# Editing a minibinder against a DUF721 protein

The target is a DUF721 domain-containing protein from the Patescibacteria group.

Target sequence, possibly a single domain: MSLEPIRRFLPRAIQTAGIAEQVTAARVLFEAKQSLVRLWGEEKAAYVEMVSFAEGTLKIASRAGAALQELKMQTVRFQNDVNRVLGGKVVKKILLVNK

Starting binder: SEKEELRELLRELREEYEKKVEELEKKQGKKFTPPEKAWFYYQAYLEDVEELFEKYENAKKNPEKYAQAGALLLKAVLDPEKGKKEIEKFIEEQ

Here is the predicted structure of the unmutated complex.
Amino acid sequence: MSLEPIRRFLPRAIQTAGIAEQVTAARVLFEAKQSLVRLWGEEKAAYVEMVSFAEGTLKIASRAGAALQELKMQTVRFQNDVNRVLGGKVVKKILLVNK
Amino acid sequence: SEKEELRELLRELREEYEKKVEELEKKQGKKFTPPEKAWFYYQAYLEDVEELFEKYENAKKNPEKYAQAGALLLKAVLDPEKGKKEIEKFIEEQ
């Protein structure tokens, strides 16, 4: 019988449930939004949506072309901040999409 | 029975997660997407619900089993139909 906290077993349980990639994606989307809020402030960051993350690609969408253009100009700065928080080069590519 | 205890624990855990997410949505004035909700559930699971598990003797005795049950709750947030089926199967196998 284990006397250790239930949290110790959670990473394996998530892998066994087959959702490790989805939990990682959820974390990336959340941290990417927080990173953009740090860069732009909450009001401007609200113009874009963090859509999905898979295979190193973070997909970001907006109806505001100006917001996408500004993010394109700041992609390296944004990507570096997200990866700093994630602790490694997790986001490898950013894909910007008009909605 | 252990099945009933597991069902009750999962119900309480889901209710705590939903309450926390609703409070955050209200505070920020927006609805979270399923991935964002799953991330908040994951954080709450790590920080806020360990005391809930202390209430159940089988959770203290078999923490890995109950960690698996909790992971299936996260799966149900991300994929409701598949996650629900797997939770039911997991409980019946106990």
């Amino acid at each position: 019988m284990s006397l250790e906290p239930i949290r110790r077993f959670l990473p394996r349980a998530i892998q066994t449930a087959g959702i490790a990639e989805q939990v990682t994606a959820a974390r990336v989307l959340f941290e990417a939004k927080q990173s953009l809020v740090r860069l732009w402030g909450e009001e401007k960051a609200a113009y874009v949506e963090m859509v999905s993350f898979a295979e190193g690609t973070l997909k970001i969408a907006s109806r505001a072309g100006a917001a996408l253009q500004e993010l394109k100009m700041q992609t390296v700065r944004f990507q570096n901040d997200v990866n700093r928080v994630l602790g490694g080069k997790v986001v490898k590519k950013i894909l910007l999409v008009n909605k | 029975s252990e099945k009933e205890e597991l069902r009750e624990l999962l119900r309480e855990l889901r209710e705590e997660y939903e309450k926390k997410v609703e409070e955050l949505e209200k505070k920020q004035g927006k609805k979270f997407t399923p991935p964002e909700k799953a991330w908040f559930y994951y954080q709450a699971y790590l920080e806020d619900v360990e005391e809930l598990f202390e209430k159940y003797e089988n959770a203290k005795k078999n923490p890995e089993k109950y960690a698996q049950a909790g992971a299936l709750l996260l799966k149900a947030v991300l994929d409701p139909e598949k996650g629900k089926k797997e939770i039911e199967k997991f409980i019946e196998e106990q």

All structures and binding changes here are computed predictions, not experimental observations.

## Trial 1

Q: What does F53M/Y66V/L74Q/K75G do to the starting binder? F53 rests on target I6, which Y66 grazes. L74 brushes target I14, I19 and V23, while K75 meets target I19 and hydrogen-bonds to the target's A17 backbone.

A: It is predicted to impair binding greatly, and the start remains the working design. No reliable complex emerges. Glutamine may suit the nonpolar patch poorly, and glycine may loosen helix 4.

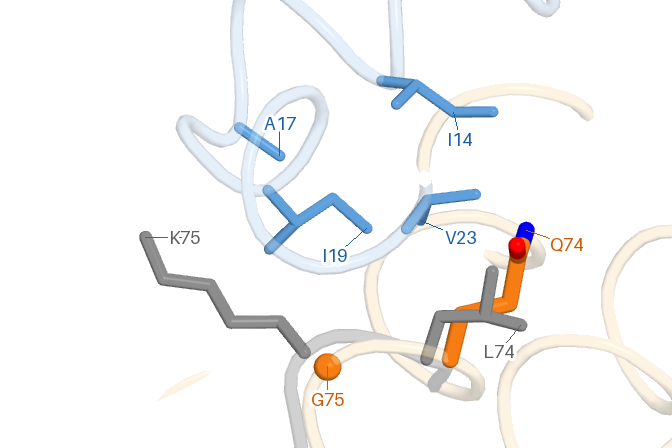
L74Q/K75G near target I14, A17, I19 and V23, with old side chains gray, new ones orange and target residues blue. Dashes in these pictures mark polar contacts in a single prediction; only those that persist from model to model count as bonds in the text.

## Trial 2

Q: Binder Y42 lies against target L10 and I14, E64 against target F9, K75 against target A17 and I19, and L78 against target I19 and Q22. How does Y42R/E64K/K75R/L78Q fare?

A: This variant is expected to be a much weaker binder and is dropped. Its placement is uncertain, but trading a ring and a leucine for charged and polar groups plausibly spoils hydrophobic packing.

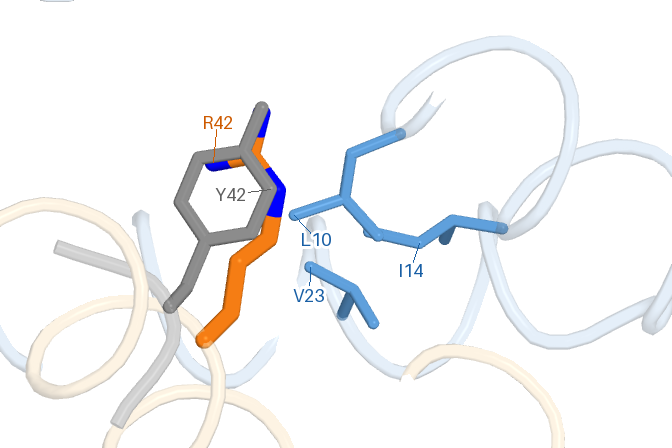
Y42R beside target L10, I14 and V23.

## Trial 3

Q: What about F40W/Y66V/A67F/L72I? Binder F40 contacts target F30, and A67 sits against target I6 and F9. Y66 and L72 only skim target I6 and A17, respectively.

A: The set is expected to reduce affinity sharply and is discarded. The binder cannot be placed reliably. Phenylalanine may be too large for the space at 67, though no edit is isolated.

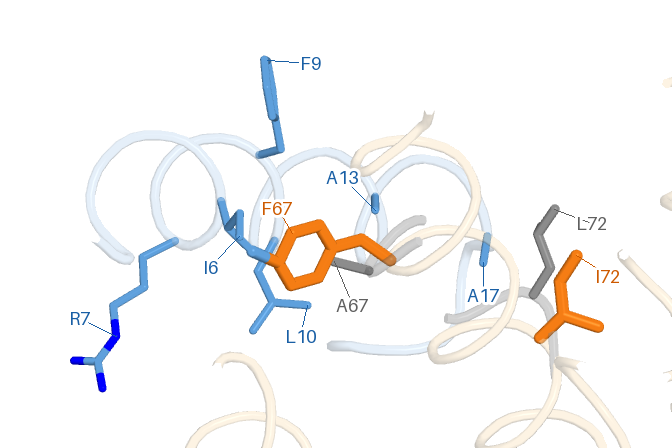
A67F/L72I with target I6, R7, F9, L10, A13 and A17.

## Trial 4

Q: Binder F40 meets target F30, L46 meets target R7 and L10, and E64 meets target F9, while E86 has no lasting contact. What follows from F40V/L46K/E64W/E86Y?

A: It is expected to hurt, so the working design stays. W64 spreads over target F9, R12 and A13, but V40 loses contact, K46 only grazes target R7 and L10, and Y86 stays unengaged. Lost packing along helix 2 may outweigh the added ring.

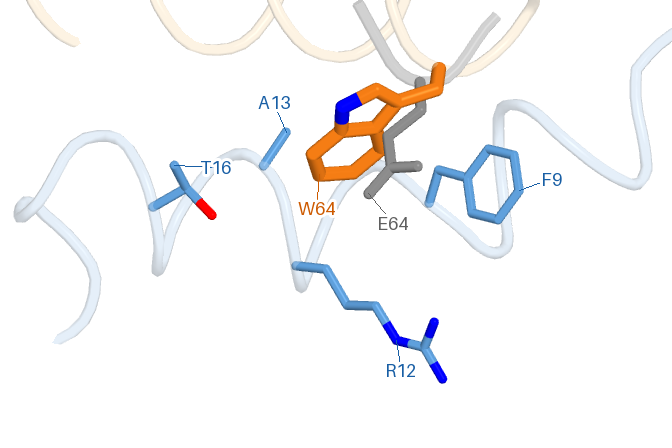
E64W with target F9, R12, A13 and T16.

## Trial 5

Q: Binder E57, in helix 3, makes no persistent contact with the target. What does E57P do?

A: It is predicted to improve binding greatly and enters the working design. P57 makes no persistent contact either. Binder F40 and Y45 lose their packing against target F30 and L10, and binder E50 loses its salt bridge to target R7. The contacts do not explain the gain. Proline restricts the backbone, so it may favor a useful arrangement of the neighboring helices.

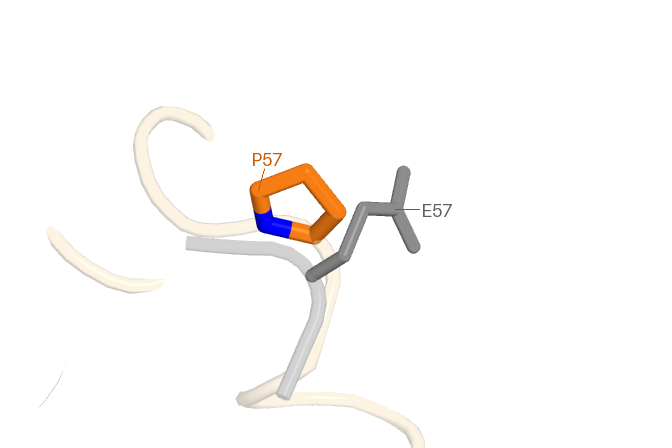
E57P, with no target residue near enough to draw.

## Trial 6

Q: Binder F53 leans on target I6, A67 on target I6 and F9, and L74 on target I14. Does F53Y/A67L/L74A help or hurt?

A: It is expected to hurt badly and is set aside, with no dependable bound structure. As in trial 3, a larger residue at 67 may crowd the interface, while alanine at 74 may leave a gap.

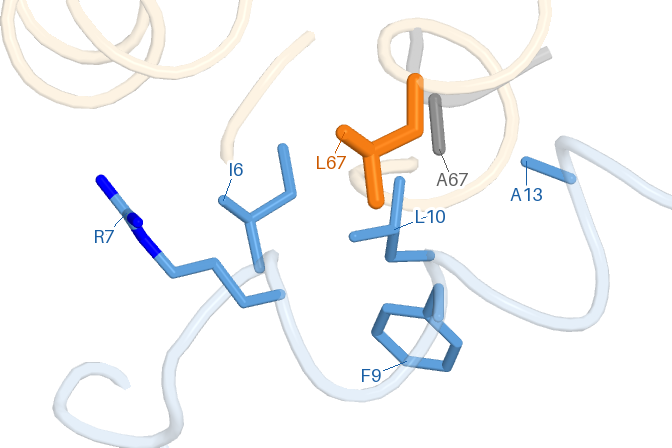
A67L among target I6, R7, F9, L10 and A13.

## Trial 7

Q: What happens with E50P/L74A/L78D? Binder E50 currently lacks a stable target partner, L74 touches target I14, and L78 touches target I19 and Q22.

A: The combination is predicted to be severely damaging and is not kept. Its contacts cannot be assigned with confidence. Proline could disrupt helix 2, and removing both leucines probably strips hydrophobic surface from helix 4.

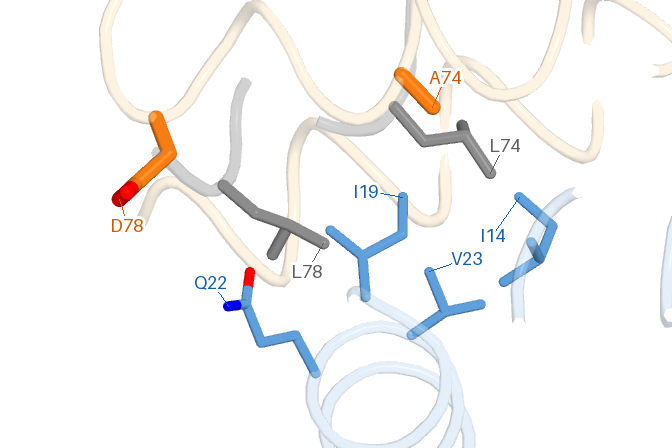
L74A/L78D with target I14, I19, Q22 and V23.

## Trial 8

Q: Binder P63 rests against target F9, whereas binder E16, K65 and V77 have no regular target contacts. How does E16L/P63E/K65A/V77I compare?

A: A much weaker binder is expected, and the working design stands. E63 touches target P5 and F9, and the other new residues stay unengaged. Binder F40 and Y45 regain target F30 and L10, while A67 loses target I6. These shifts hardly explain so large a drop, which might arise within the binder's fold.

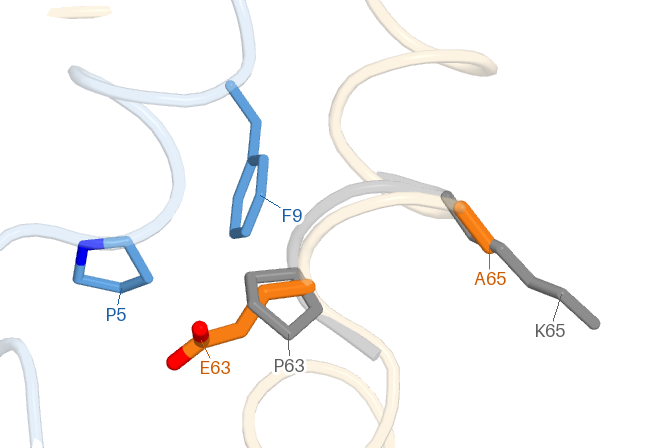
P63E/K65A with target P5 and F9.

## Trial 9

Q: What comes of Y17I/P63K/G70L? Binder Y17, in helix 1, has no sustained target contact, P63 meets target F9, and G70 just reaches target L10.

A: The set is expected to enhance affinity and becomes the working design. L70 nestles against target L10, and K63 contacts target I6 and F9 and hydrogen-bonds to the target's E4 backbone. I17 remains unengaged. Binder Y45 and E50 gain contacts, including a hydrogen bond from E50 to the target's I6 backbone, while L46 and L74 lose some. Leucine may fill space and steady helix 4 better than glycine, but the credit cannot be divided.

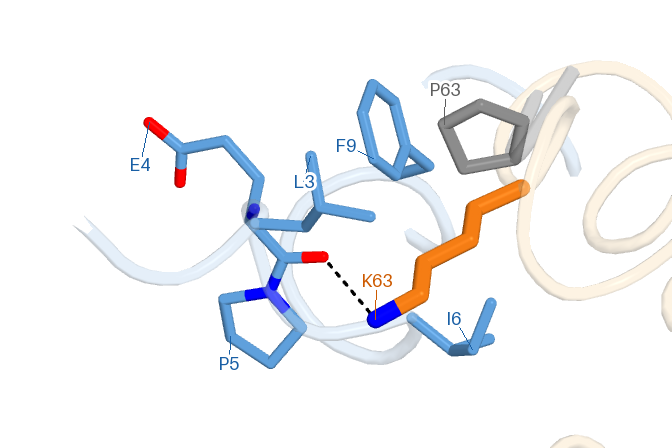
P63K with target L3, E4, P5, I6 and F9.

## Trial 10

Q: Binder Y42 covers target L10 and I14, and Y45 also meets target L10. A71 fits against target A13 and I14, and L78 against target I19 and Q22. What does Y42M/Y45P/A71E/L78Y bring?

A: It is predicted to impair binding severely and is rejected. No trustworthy arrangement is found. A proline within helix 2 and a charge in the close nonpolar site at 71 are both plausible causes.

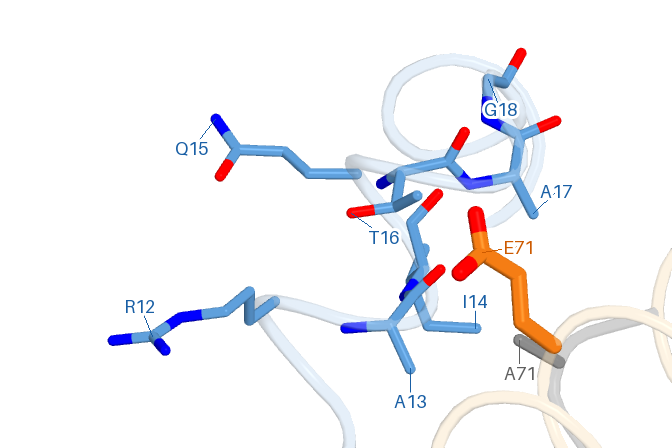
A71E overlaid on the earlier design's pose, with target R12, A13, I14, Q15, T16, A17 and G18.

## Trial 11

Q: How does L24K/A38L/Y45M/K63P turn out? Binder L24 and A38 lack steady target partners, Y45 touches target L10, and K63 touches target I6 and F9 while bonding to the target's E4 backbone.

A: It is predicted to be advantageous, and all four edits are carried forward. L38 reaches target Q22, V23 and A26, and the restored P63 meets target P5 and F9. K24 and M45 hold no lasting contact. Binder E50 moves from target P5 and I6 to target L3, E54 hydrogen-bonds to the target's M1 backbone, and L74 recovers target I14. The longer nonpolar side chain at 38 is a likely contributor, though it is not tested alone.

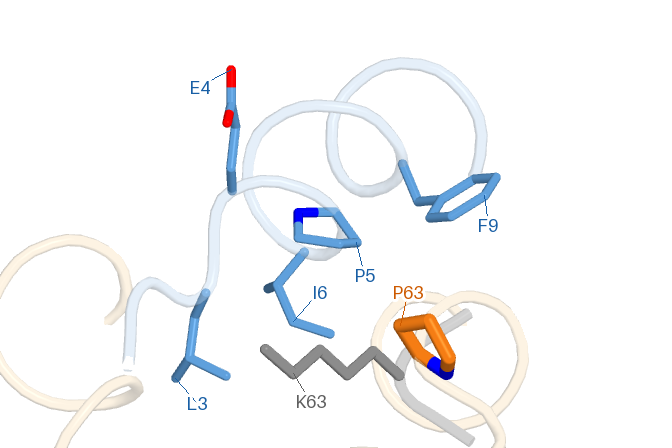
K63P with target L3, E4, P5, I6 and F9.

## Trial 12

Q: Binder E54 bonds to the target's M1 backbone, E64 lies on target F9, and L72 brushes target A17. What is the effect of E54Y/E64R/L72W?

A: It is predicted to be tolerated, with no clear gain, and is not adopted. Y54 loses the bond, R64 keeps target F9, and W72 settles against target A17. Binder Q68 gains packing and a hydrogen bond to the target's A13 backbone, as K75 loses its bond to target A17. Gains and losses may cancel.

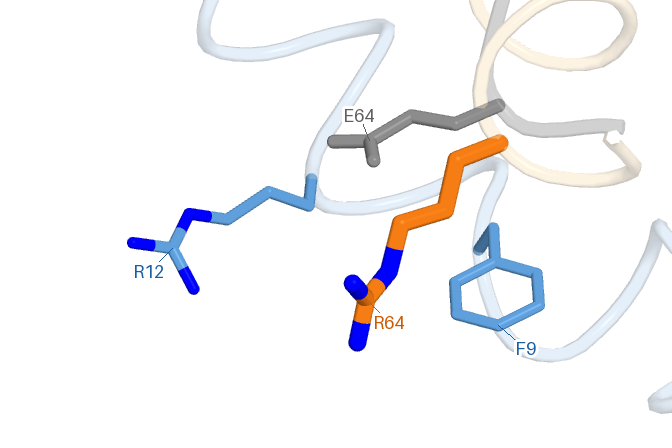
E64R beside target F9 and R12.

## Trial 13

Q: Binder L46 lies against target R7 and hydrogen-bonds to it through its own backbone. Does L46I change anything?

A: Affinity is expected to stay about the same, so leucine remains. I46 preserves both interactions, presumably because the two side chains are similar in size and hydrophobicity and the bond uses the main chain.

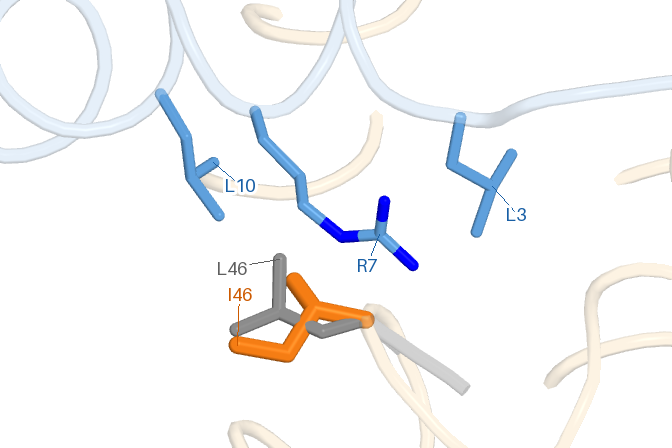
L46I with target L3, R7 and L10.

## Trial 14

Q: What about P34K/L52I/L70I/K85E? Of these binder residues, only L70 consistently touches the target, now at I6.

A: The set is predicted to be roughly neutral, leaving the working design in place. I70 meets target L10 instead, and the other three stay unengaged. Binder E50 forms a salt bridge with target R7 and Y66 contacts target I6, but E54 loses its bond to target M1. Either leucine or isoleucine seems able to serve this nonpolar patch.

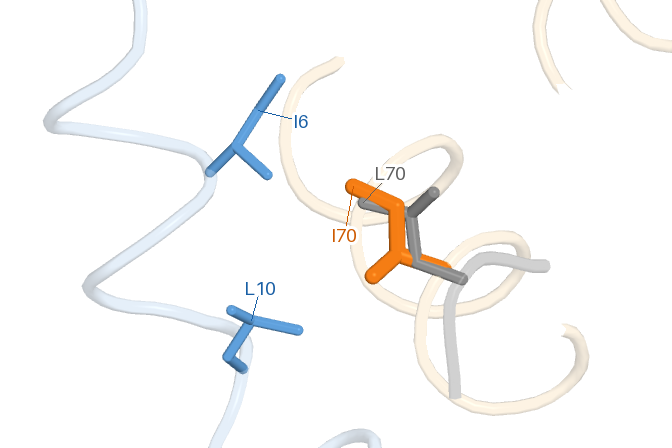
L70I with target I6 and L10.

## Trial 15

Q: Along binder helix 4, L70 touches target I6, A71 touches target A13 and I14, and L74 also touches target I14. How does L70N/A71V/L74V fare?

A: It is expected to reduce affinity greatly and is dropped. N70 and V74 lose contact, while V71 adds target I19. Contacts also shift elsewhere: binder E64 gains a salt bridge to target R12, for example, but Y42 loses target L10. The new interactions probably cannot replace two leucines against the target's hydrophobic face.

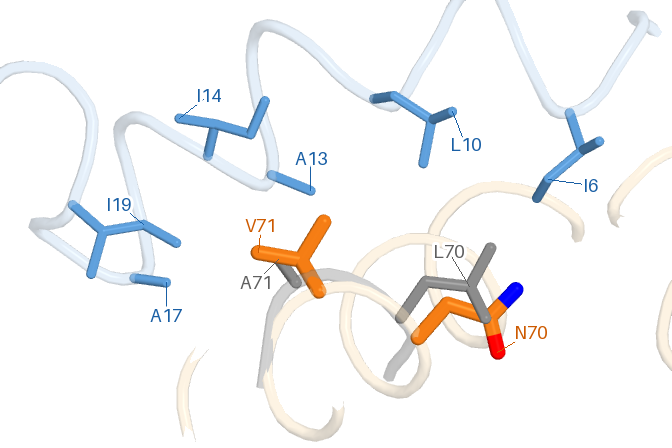
A71V/L70N with target I6, L10, A13, I14, A17 and I19.

## Trial 16

Q: What results from L38A/L72F/L74V? Binder L38 spans target Q22, V23 and A26, L72 grazes target A17, and L74 meets target I14.

A: This is predicted to be highly damaging and is not retained. A38 falls out of contact, F72 still only grazes target A17, and V74 touches target I14 and I19. Binder P35 also loses target L29, although W39 and L46 gain contacts. The result fits a useful role for L38, but valine at 74 may share the blame.

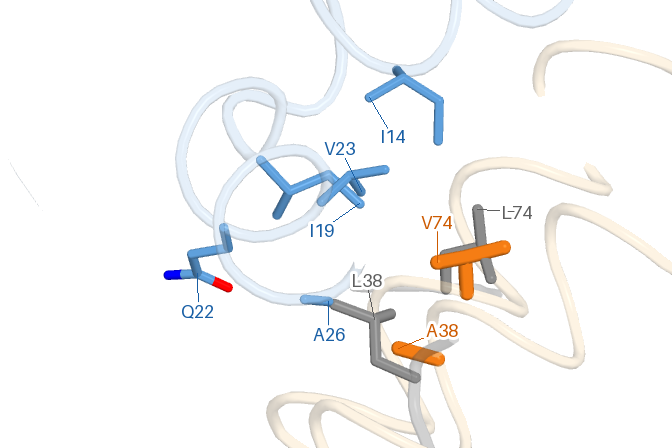
L74V/L38A with target I14, I19, Q22, V23 and A26.

## Trial 17

Q: Binder L46 engages target R7, F53 rests on target I6, K60 skims target M1, and A71 adjoins target A13 and I14. What does L46Y/F53L/K60R/A71R do?

A: The variant is expected to be a far weaker binder and is discarded, with no convincing bound position. Arginine, like glutamate earlier, may be too large and polar for position 71, though both come with other edits.

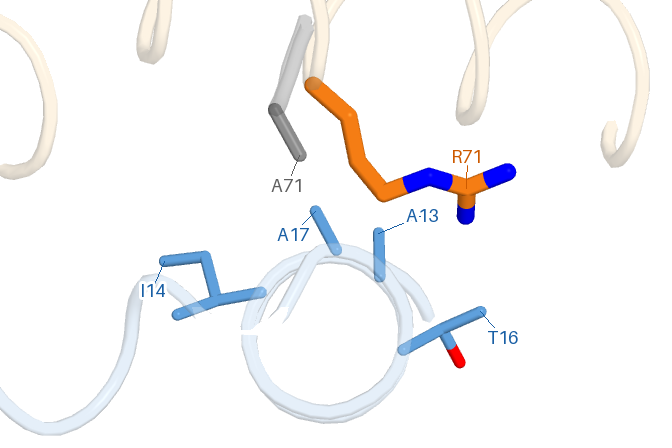
A71R with target A13, I14, T16 and A17.

## Trial 18

Q: How does E54Q/Q68I/L78Y compare? Binder E54 bonds to the target's M1 backbone, Q68 brushes target A13, and L78 contacts target I19 and Q22.

A: It is predicted to be tolerated without real benefit, so the working design holds. Q54 and I68 only lightly touch target M1 and A13, and Y78 keeps target Q22 alone. The bond at 54 thus looks dispensable, and L78Y is unlikely by itself to explain trial 10.

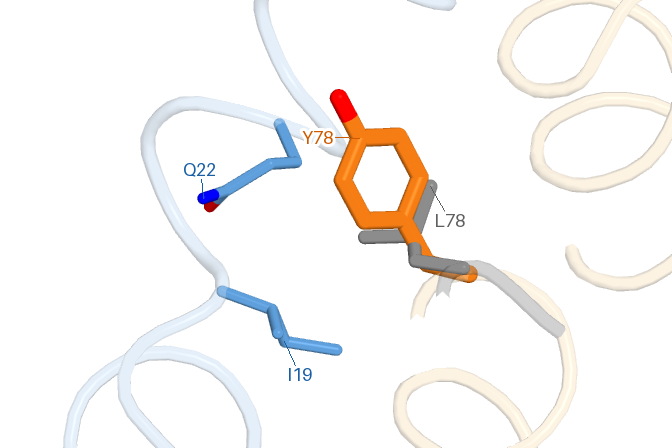
L78Y beside target I19 and Q22.

## What this target wants from a binder

The best design overall comes from trial 11. It carries Y17I/L24K/A38L/Y45M/E57P/G70L and is predicted to bind far better than the start, with a confidently modelled interface.

Final binder: SEKEELRELLRELREEIEKKVEEKEKKQGKKFTPPEKLWFYYQAMLEDVEELFEKYPNAKKNPEKYAQALALLLKAVLDPEKGKKEIEKFIEEQ

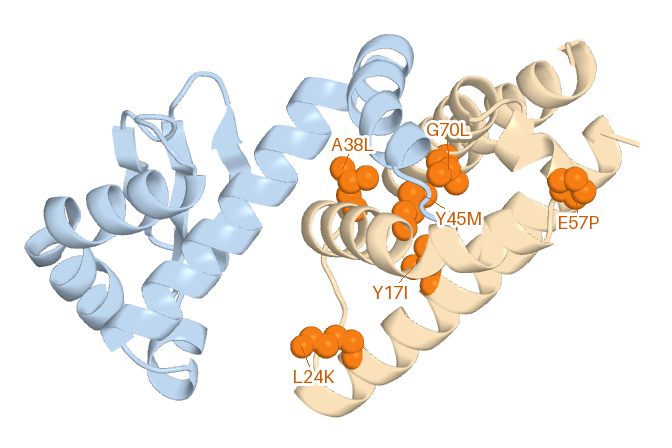
The final complex, with the target pale blue, the binder pale orange and side chains that differ from the start as orange spheres.

The predictions favor a largely hydrophobic face built from binder helices 2 and 4. On helix 2, P35, L38 and W39 cover the target stretch from Q22 to F30. The ring of Y42 meets target L10, I14 and V23, that of F53 meets target I6, and leucine or isoleucine at 46 suits target R7.

On helix 4, the favored pattern is small alanines at 67 and 71, against target F9, A13 and I14, with leucine or isoleucine at 70 and leucine at 74. Binder P63 lies against target P5 and F9, K75 bonds to the target's A17 backbone, and position 78 accepts leucine or tyrosine. Positions 54, 64, 68 and 72 appear more permissive. Proline at 57, despite lacking a steady contact, is the only edit predicted to help on its own.

Although the evidence comes from combined edits, the predictions argue against bulk at 67, charge at 42 or 71, shorter or polar replacements for the leucines at 70 and 74, a return to alanine at 38, and proline at 45 or 50.